Engineer: The target is bacteriophage lambda head decoration protein D, from Cetobacterium: MKKTEIKTKVLVAGNDITPTTYKMPCTAGEYKSGTIVEWDTSTKKMKPATAAANMFGIIVEDITVGENGMALVYVTGRFDFTECIIPTVHGESKLDYQIKGKEIGIFFAE

The starting nanobody, numbered sequentially along its chain, is: DVQLQASGGGSVQAGGSLRLSCVASQNISSFDFVGWYRQVPGSQRERVALIPKDQNIYAGSVEGRFTISRDNAKNSIYLQMNNLKPEDSAVYYCRAFDKNSYWGQGTQVTVSS

This is the structural model for those sequences.
Amino acid sequence: MKKTEIKTKVLVAGNDITPTTYKMPCTAGEYKSGTIVEWDTSTKKMKPATAAANMFGIIVEDITVGENGMALVYVTGRFDFTECIIPTVHGESKLDYQIKGKEIGIFFAE
Amino acid sequence: DVQLQASGGGSVQAGGSLRLSCVASQNISSFDFVGWYRQVPGSQRERVALIPKDQNIYAGSVEGRFTISRDNAKNSIYLQMNNLKPEDSAVYYCRAFDKNSYWGQGTQVTVSS
Repeated sequence: MKKTEIKTKVLVAGNDITPTTYKMPCTAGEYKSGTIVEWDTSTKKMKPATAAANMFGIIVEDITVGENGMALVYVTGRFDFTECIIPTVHGESKLDYQIKGKEIGIFFAE
Repeated sequence: DVQLQASGGGSVQAGGSLRLSCVASQNISSFDFVGWYRQVPGSQRERVALIPKDQNIYAGSVEGRFTISRDNAKNSIYLQMNNLKPEDSAVYYCRAFDKNSYWGQGTQVTVSS
């Protein structure tokens, strides 16, 4: 039986913009690579984004974050939107993320 | 009621360098983020670089050409811009953020080819 190659998630979608990361405090929980995150001003921690307009950055790699734990977050770069994890928000689309992304230096490929 | 005063802009030839400064009226160490943004007329303001509360320097923004830093003792935020290109021409704004955003009035950077 041939060994089937496991497809690796390829979140970074180009080399025209060098990705930039910050290590950020995050609410406790499991985060997958590509999870779009926002800053929660009440807890002073990152959490999964609730809307495109709140996007801060993108989780770099799969990680389980404990209490007062940290995760690496992309804040600049070009990414494959199909590899991102976003909330379900009625009326939002890729375009909403592209608009917010342009404001903060996060760009999405096709 | 935080006031931010940005300075250091000006005209420079492509390939040149500029250092922007931003002085706050109060202690900047308590803000969640401080940073630099820029705006070309007719476009939305874009994030150039930022530093979270617990860091004092970050290199590598804008193709590795810009370094943001801060000096909490001087209540100051800096943007070192190297190898400038005409497309870097914009008004540059400093920002401090906690529950509210506080913006400087901006300083013009013009890069000629």

Analyst: All structures and effects discussed here come from computation, not from experiment.

Engineer: If the nanobody's Phe97→Asn mutant were made, would it lose grip on the target?

Analyst: Yes, its predicted grip would loosen greatly. Phe97 in CDR3 rests against target Thr41, and with asparagine no reliable pose emerges. A small polar amide probably cannot replace the ring's packing surface.

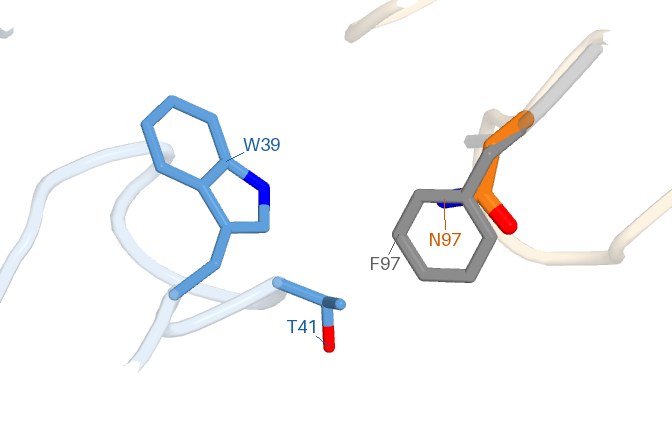
Phe97→Asn overlaid on the starting pose, with the old side chain gray, the new one orange, and target Trp39 and Thr41 blue. Each close-up shows one of several predicted models, with close polar atoms joined by dashes; the text follows the consensus of the predictions, so the two can differ.

Engineer: Would Asn56→Pro/Lys99→Glu be a gain or a loss for binding?

Analyst: A large predicted gain, making this the reference. Neither original residue has a steady contact, whereas Pro56 in CDR2 grazes target Tyr22 and Glu99 in CDR3 grazes target Thr41. The pose also shifts: binder Gln44 gains a hydrogen bond to the backbone of target Ile99, binder Ile57 settles against target Tyr22 and Met24, and binder Leu50 loses its backbone bond to that tyrosine. Neither mutation can be credited alone.

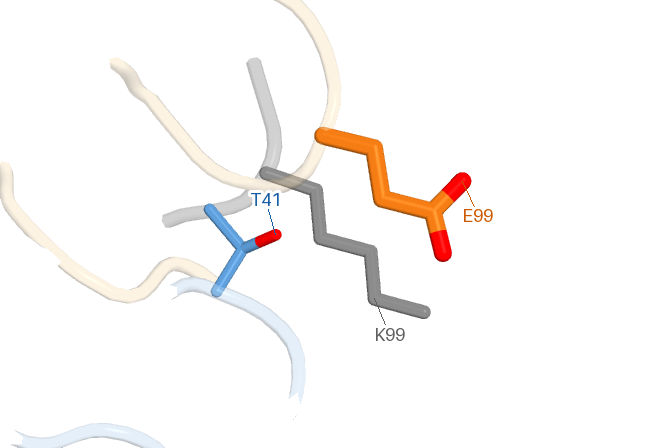
Lys99→Glu with target Thr41.

Engineer: Is binding preserved in the Asp32→Val mutant?

Analyst: No, it's predicted to be sharply reduced. Asp32 in CDR1 hydrogen-bonds to target Trp39 and forms a salt bridge with target Lys44, packing against both. Valine can make neither polar interaction, which may be why the mutant finds no dependable pose.

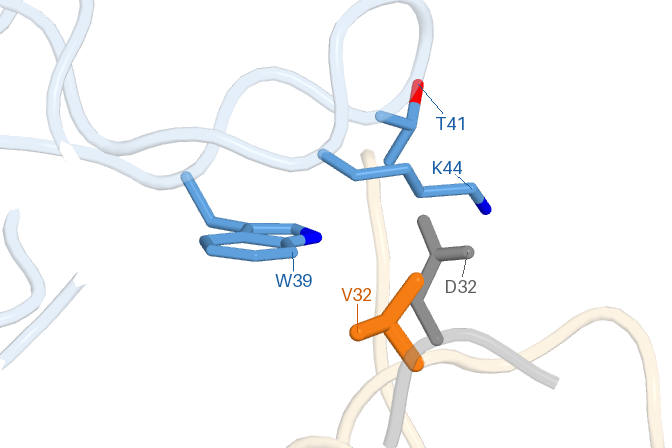
Asp32→Val with target Trp39, Thr41 and Lys44.

Engineer: Does Pro52→Ile give the target a stronger partner than the reference?

Analyst: Yes, a stronger predicted partner, and the new reference. Proline at this CDR2 position only brushes target Met24, while isoleucine packs against Met24, Trp39 and Phe56, apparently filling that hydrophobic patch better. Binder Arg45 gains a salt bridge with target Glu103, and binder Lys53 meets target Trp39 and Lys44, although binder Phe33 and Ile57 give up some packing.

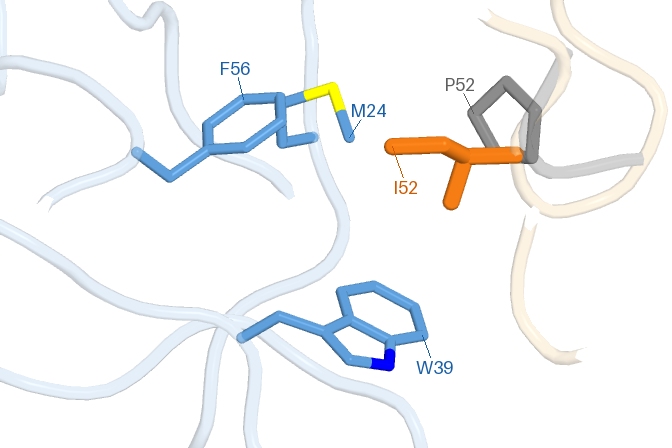
Pro52→Ile with target Met24, Trp39 and Phe56.

Engineer: Does Asp98→Asn improve affinity for the target?

Analyst: No, predicted affinity drops steeply. Asp98 in CDR3 has no steady target contact, yet the mutant cannot be placed with confidence. The contacts don't explain this, though the charge might help organize the loop.

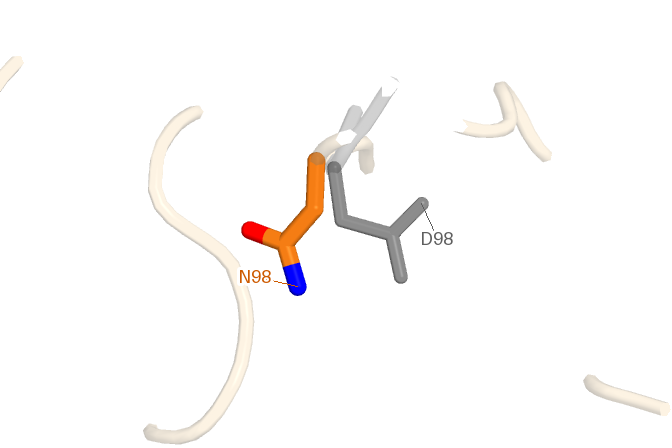
Asp98→Asn overlaid on the reference pose, with no target residue close enough to draw.

Engineer: Would Asp54→Glu hurt the binder's grip?

Analyst: No, binding is expected to hold steady, and the reference keeps aspartate. Neither acid at this CDR2 position engages the target consistently, so the extra length seems to matter little.

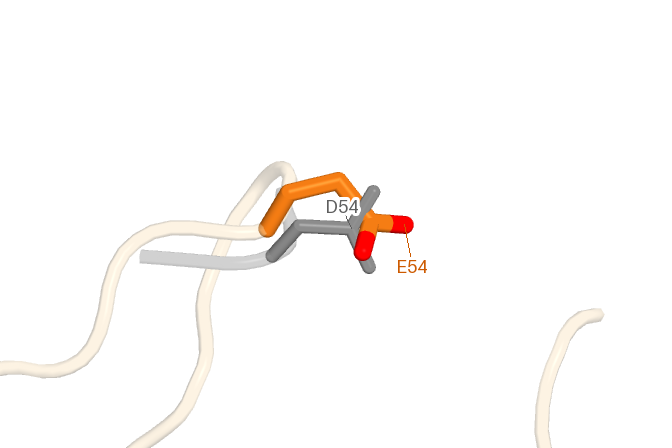
Asp54→Glu, with no target residue in drawing range.

Engineer: If the Lys53→Pro mutant were made, would it lose grip?

Analyst: No, its modelled grip would tighten, and it becomes the reference. Lysine here in CDR2 lies against target Trp39 and Lys44; proline keeps Trp39 and trades Lys44 for target Pro25. Binder Phe33 regains its contact with Trp39, while binder Arg45 loses its salt bridge. A compact ring may suit this nonpolar surface, and removing a positive charge near Lys44 may also help.

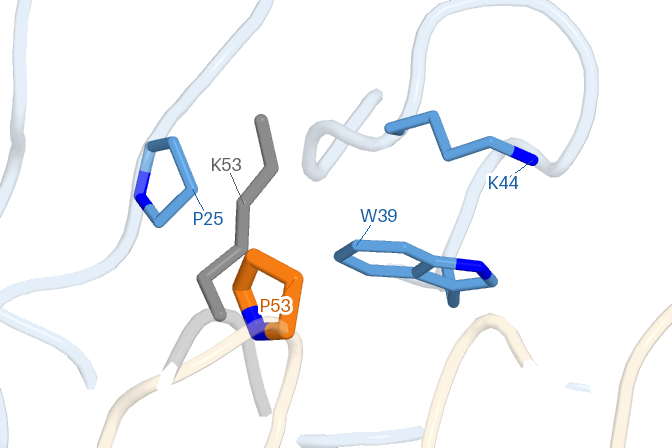
Lys53→Pro with target Pro25, Trp39 and Lys44.

Engineer: Would Pro56→Ala be a gain or a loss?

Analyst: A predicted loss. Both residues only skim target Tyr22, so the contacts offer no explanation. Proline's restricted backbone may help shape CDR2.

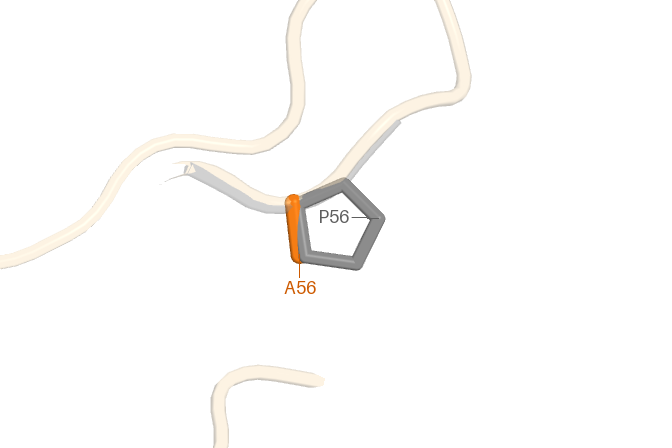
Pro56→Ala, with no target residue near enough to show.

Engineer: Is binding preserved with Pro56→Tyr?

Analyst: No, computed binding is greatly reduced. Tyrosine also just skims target Tyr22. Binder Asp32, Leu50 and Ile57 pick up packing, while binder Arg47 stops packing against target Phe56. With both a small and a large replacement faring worse, proline's geometry is plausibly what matters.

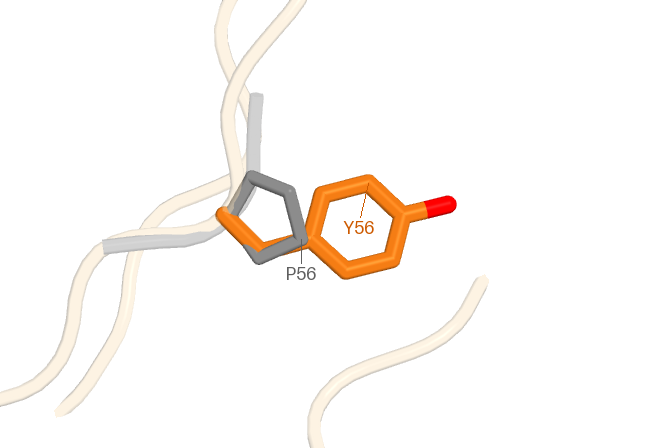
Pro56→Tyr, with no target residue close enough to draw.

Engineer: Does Leu50→Lys give the target a stronger partner?

Analyst: No, a far weaker one in the prediction. Leu50 in CDR2 makes only glancing contact with target Phe56, but the mutant has no trustworthy pose. A charge beside that aromatic surface is probably costly to shield from water.

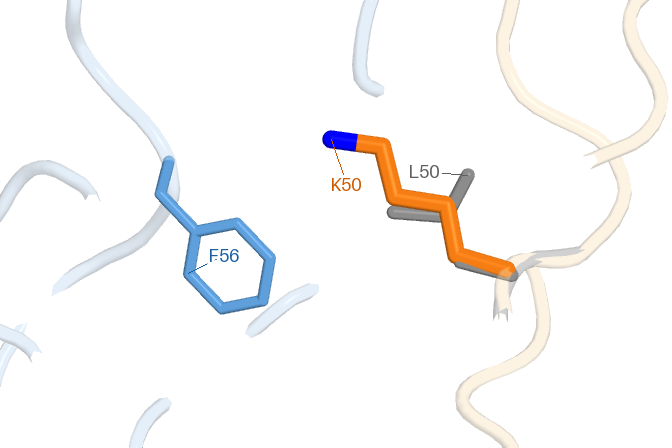
Leu50→Lys overlaid on the reference pose, with target Phe56.

Engineer: Does Glu99→Ser improve affinity?

Analyst: No, modelled affinity falls a long way. In the current reference Glu99 packs against target Thr41, which the shorter serine hardly reaches. Binder Asp32 also loses packing with target Lys44, and binder Gln44 and Gly60 lose their hydrogen bonds to target Ile99 and Thr76, respectively. Glutamate may help seat the whole nanobody.

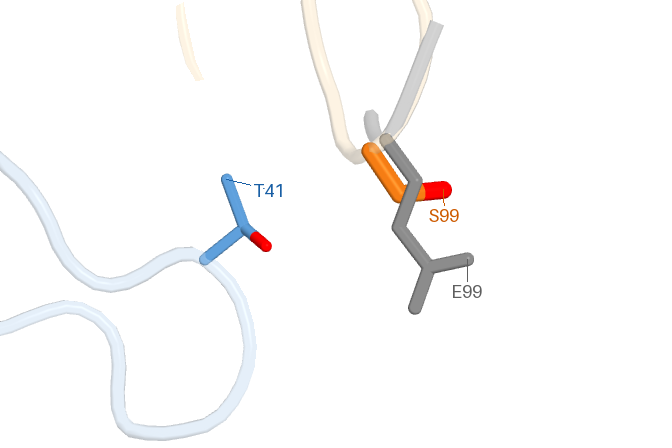
Glu99→Ser with target Thr41.

Engineer: Would Asp32→Tyr/Phe97→His hurt the binder's grip?

Analyst: Yes, it is predicted to weaken binding severely. Tyr32 leans on target Thr41, giving up aspartate's bonds to target Trp39 and Lys44, and His97 retains little of phenylalanine's contact with Thr41. Binder Phe33, Arg47 and Ile52 lose contacts too. The damage cannot be divided between the two mutations.

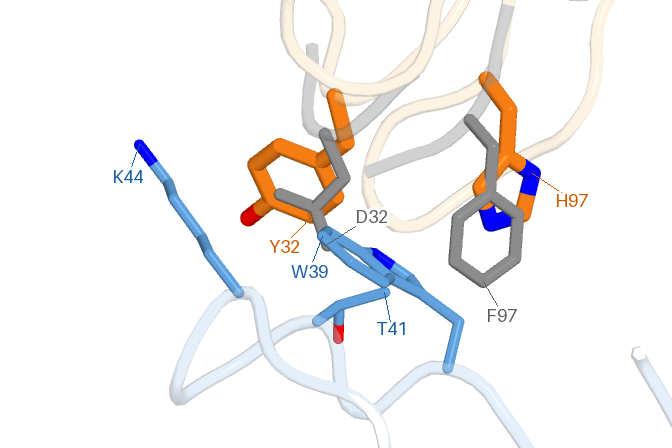
Asp32→Tyr/Phe97→His with target Trp39, Thr41 and Lys44.

Engineer: If the Asp32→Thr mutant were made, would it lose grip?

Analyst: Yes, its predicted grip would be much looser. Threonine still packs against target Trp39, but the hydrogen bond and the salt bridge to target Lys44 disappear. Binder Arg47 and Gly60 also lose hydrogen bonds. A hydroxyl seems no substitute for the carboxylate.

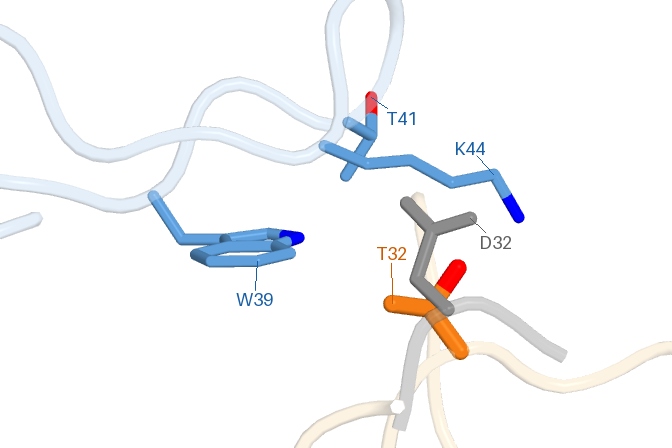
Asp32→Thr with target Trp39, Thr41 and Lys44.

Engineer: Would Ile52→Met be a gain or a loss?

Analyst: Neither one, by prediction, so isoleucine stays. Methionine keeps the contacts with target Met24, Trp39 and Phe56 and extends to target Met46, while binder Ile57 adds packing. Isoleucine apparently covers the patch well enough, and methionine's flexibility may offset its reach.

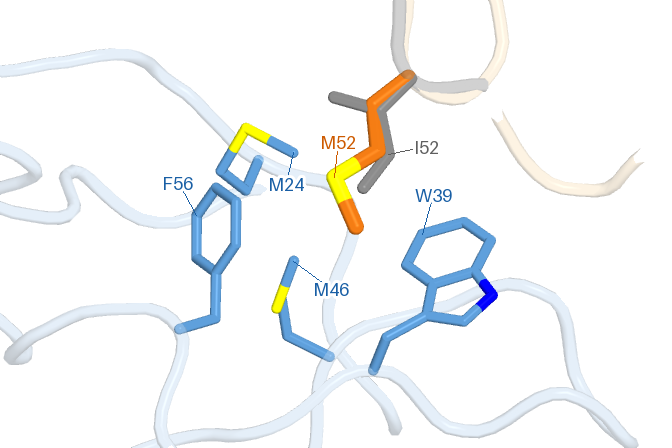
Ile52→Met with target Met24, Trp39, Met46 and Phe56.

Engineer: Is binding preserved in the Asp32→Asn/Leu50→Arg mutant?

Analyst: No, predicted binding is much reduced, with no reliable pose. Asparagine removes the charge that pairs with target Lys44, and arginine puts a charge where leucine brushes target Phe56. Either could be responsible, as both positions are sensitive to other substitutions.

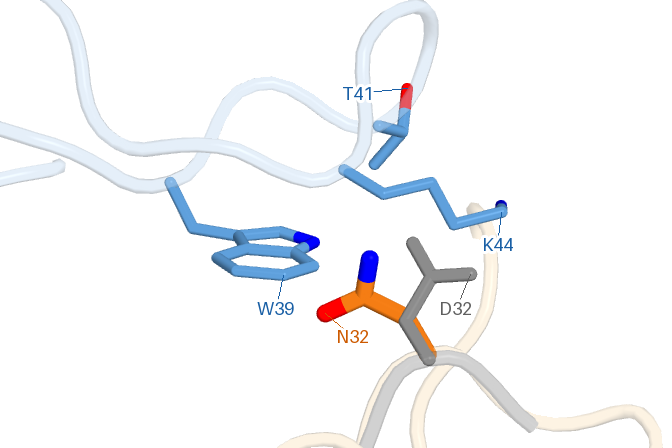
Asp32→Asn overlaid on the reference pose, with target Trp39, Thr41 and Lys44.

Engineer: Does Gln55→Asn improve affinity?

Analyst: No, computed affinity drops heavily. Both amides at this CDR2 position hydrogen-bond to the backbone of target Lys23. However, binder Phe33 and Pro53 lose their packing with target Trp39, and binder Arg47 loses its bond to the backbone of target Ile104. Reaching Lys23 with a shorter side chain may pull the interface out of alignment.

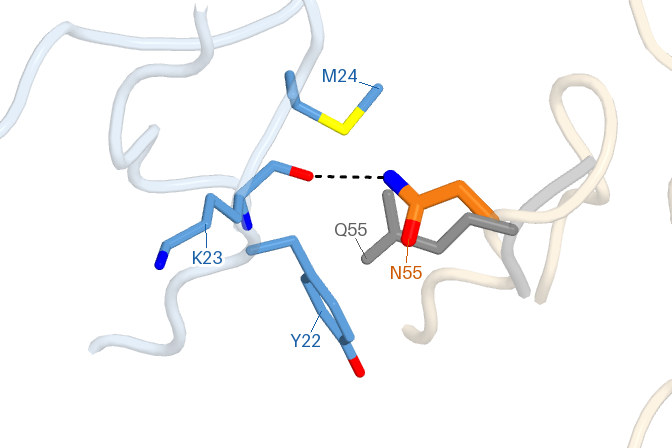
Gln55→Asn with target Tyr22, Lys23 and Met24.

Engineer: Which design is best overall?

Analyst: The one carrying Pro52→Ile/Lys53→Pro/Asn56→Pro/Lys99→Glu. It is predicted to bind far better than the start, with a confidently modelled interface.

Its sequence is: DVQLQASGGGSVQAGGSLRLSCVASQNISSFDFVGWYRQVPGSQRERVALIIPDQPIYAGSVEGRFTISRDNAKNSIYLQMNNLKPEDSAVYYCRAFDENSYWGQGTQVTVSS

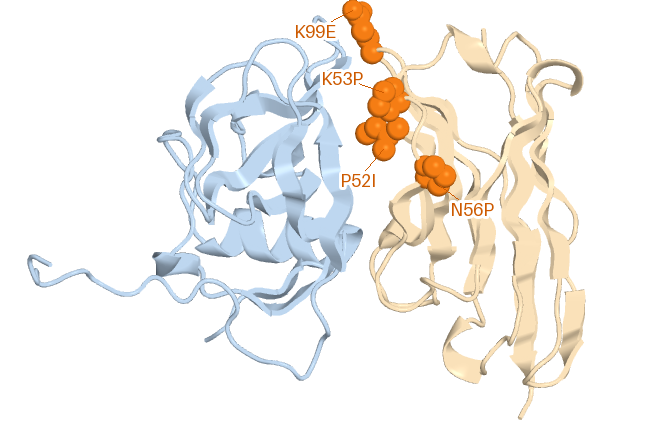
The whole final complex, with the target pale blue, the binder pale orange and side chains that differ from the start as orange spheres.

Engineer: What does this target want from a binder?

Analyst: The predictions favor nonpolar cover for target Met24, Pro25, Trp39 and Phe56, supplied by isoleucine or methionine at binder position 52 and proline at 53. Alongside, they favor binder Asp32 pairing with target Trp39 and Lys44, binder Phe97 and Glu99 against target Thr41, and binder Gln55 reaching the backbone of target Lys23.

The modelled interface also rests on positions these mutants leave untested. Binder Ile57, Tyr58 and Glu63 engage target Tyr22. In the nanobody's framework, Arg47 hydrogen-bonds to the target backbone at Phe56, Val75, Glu103 and Ile104, and Gln44 and Gly60 add further bonds.

The predictions argue against neutral replacements for binder Asp32, a positive charge at 50, shorter side chains at 55 or 99, and a small polar residue at 97. They also favor keeping binder Pro56 and Asp98, even though these make little or no direct contact.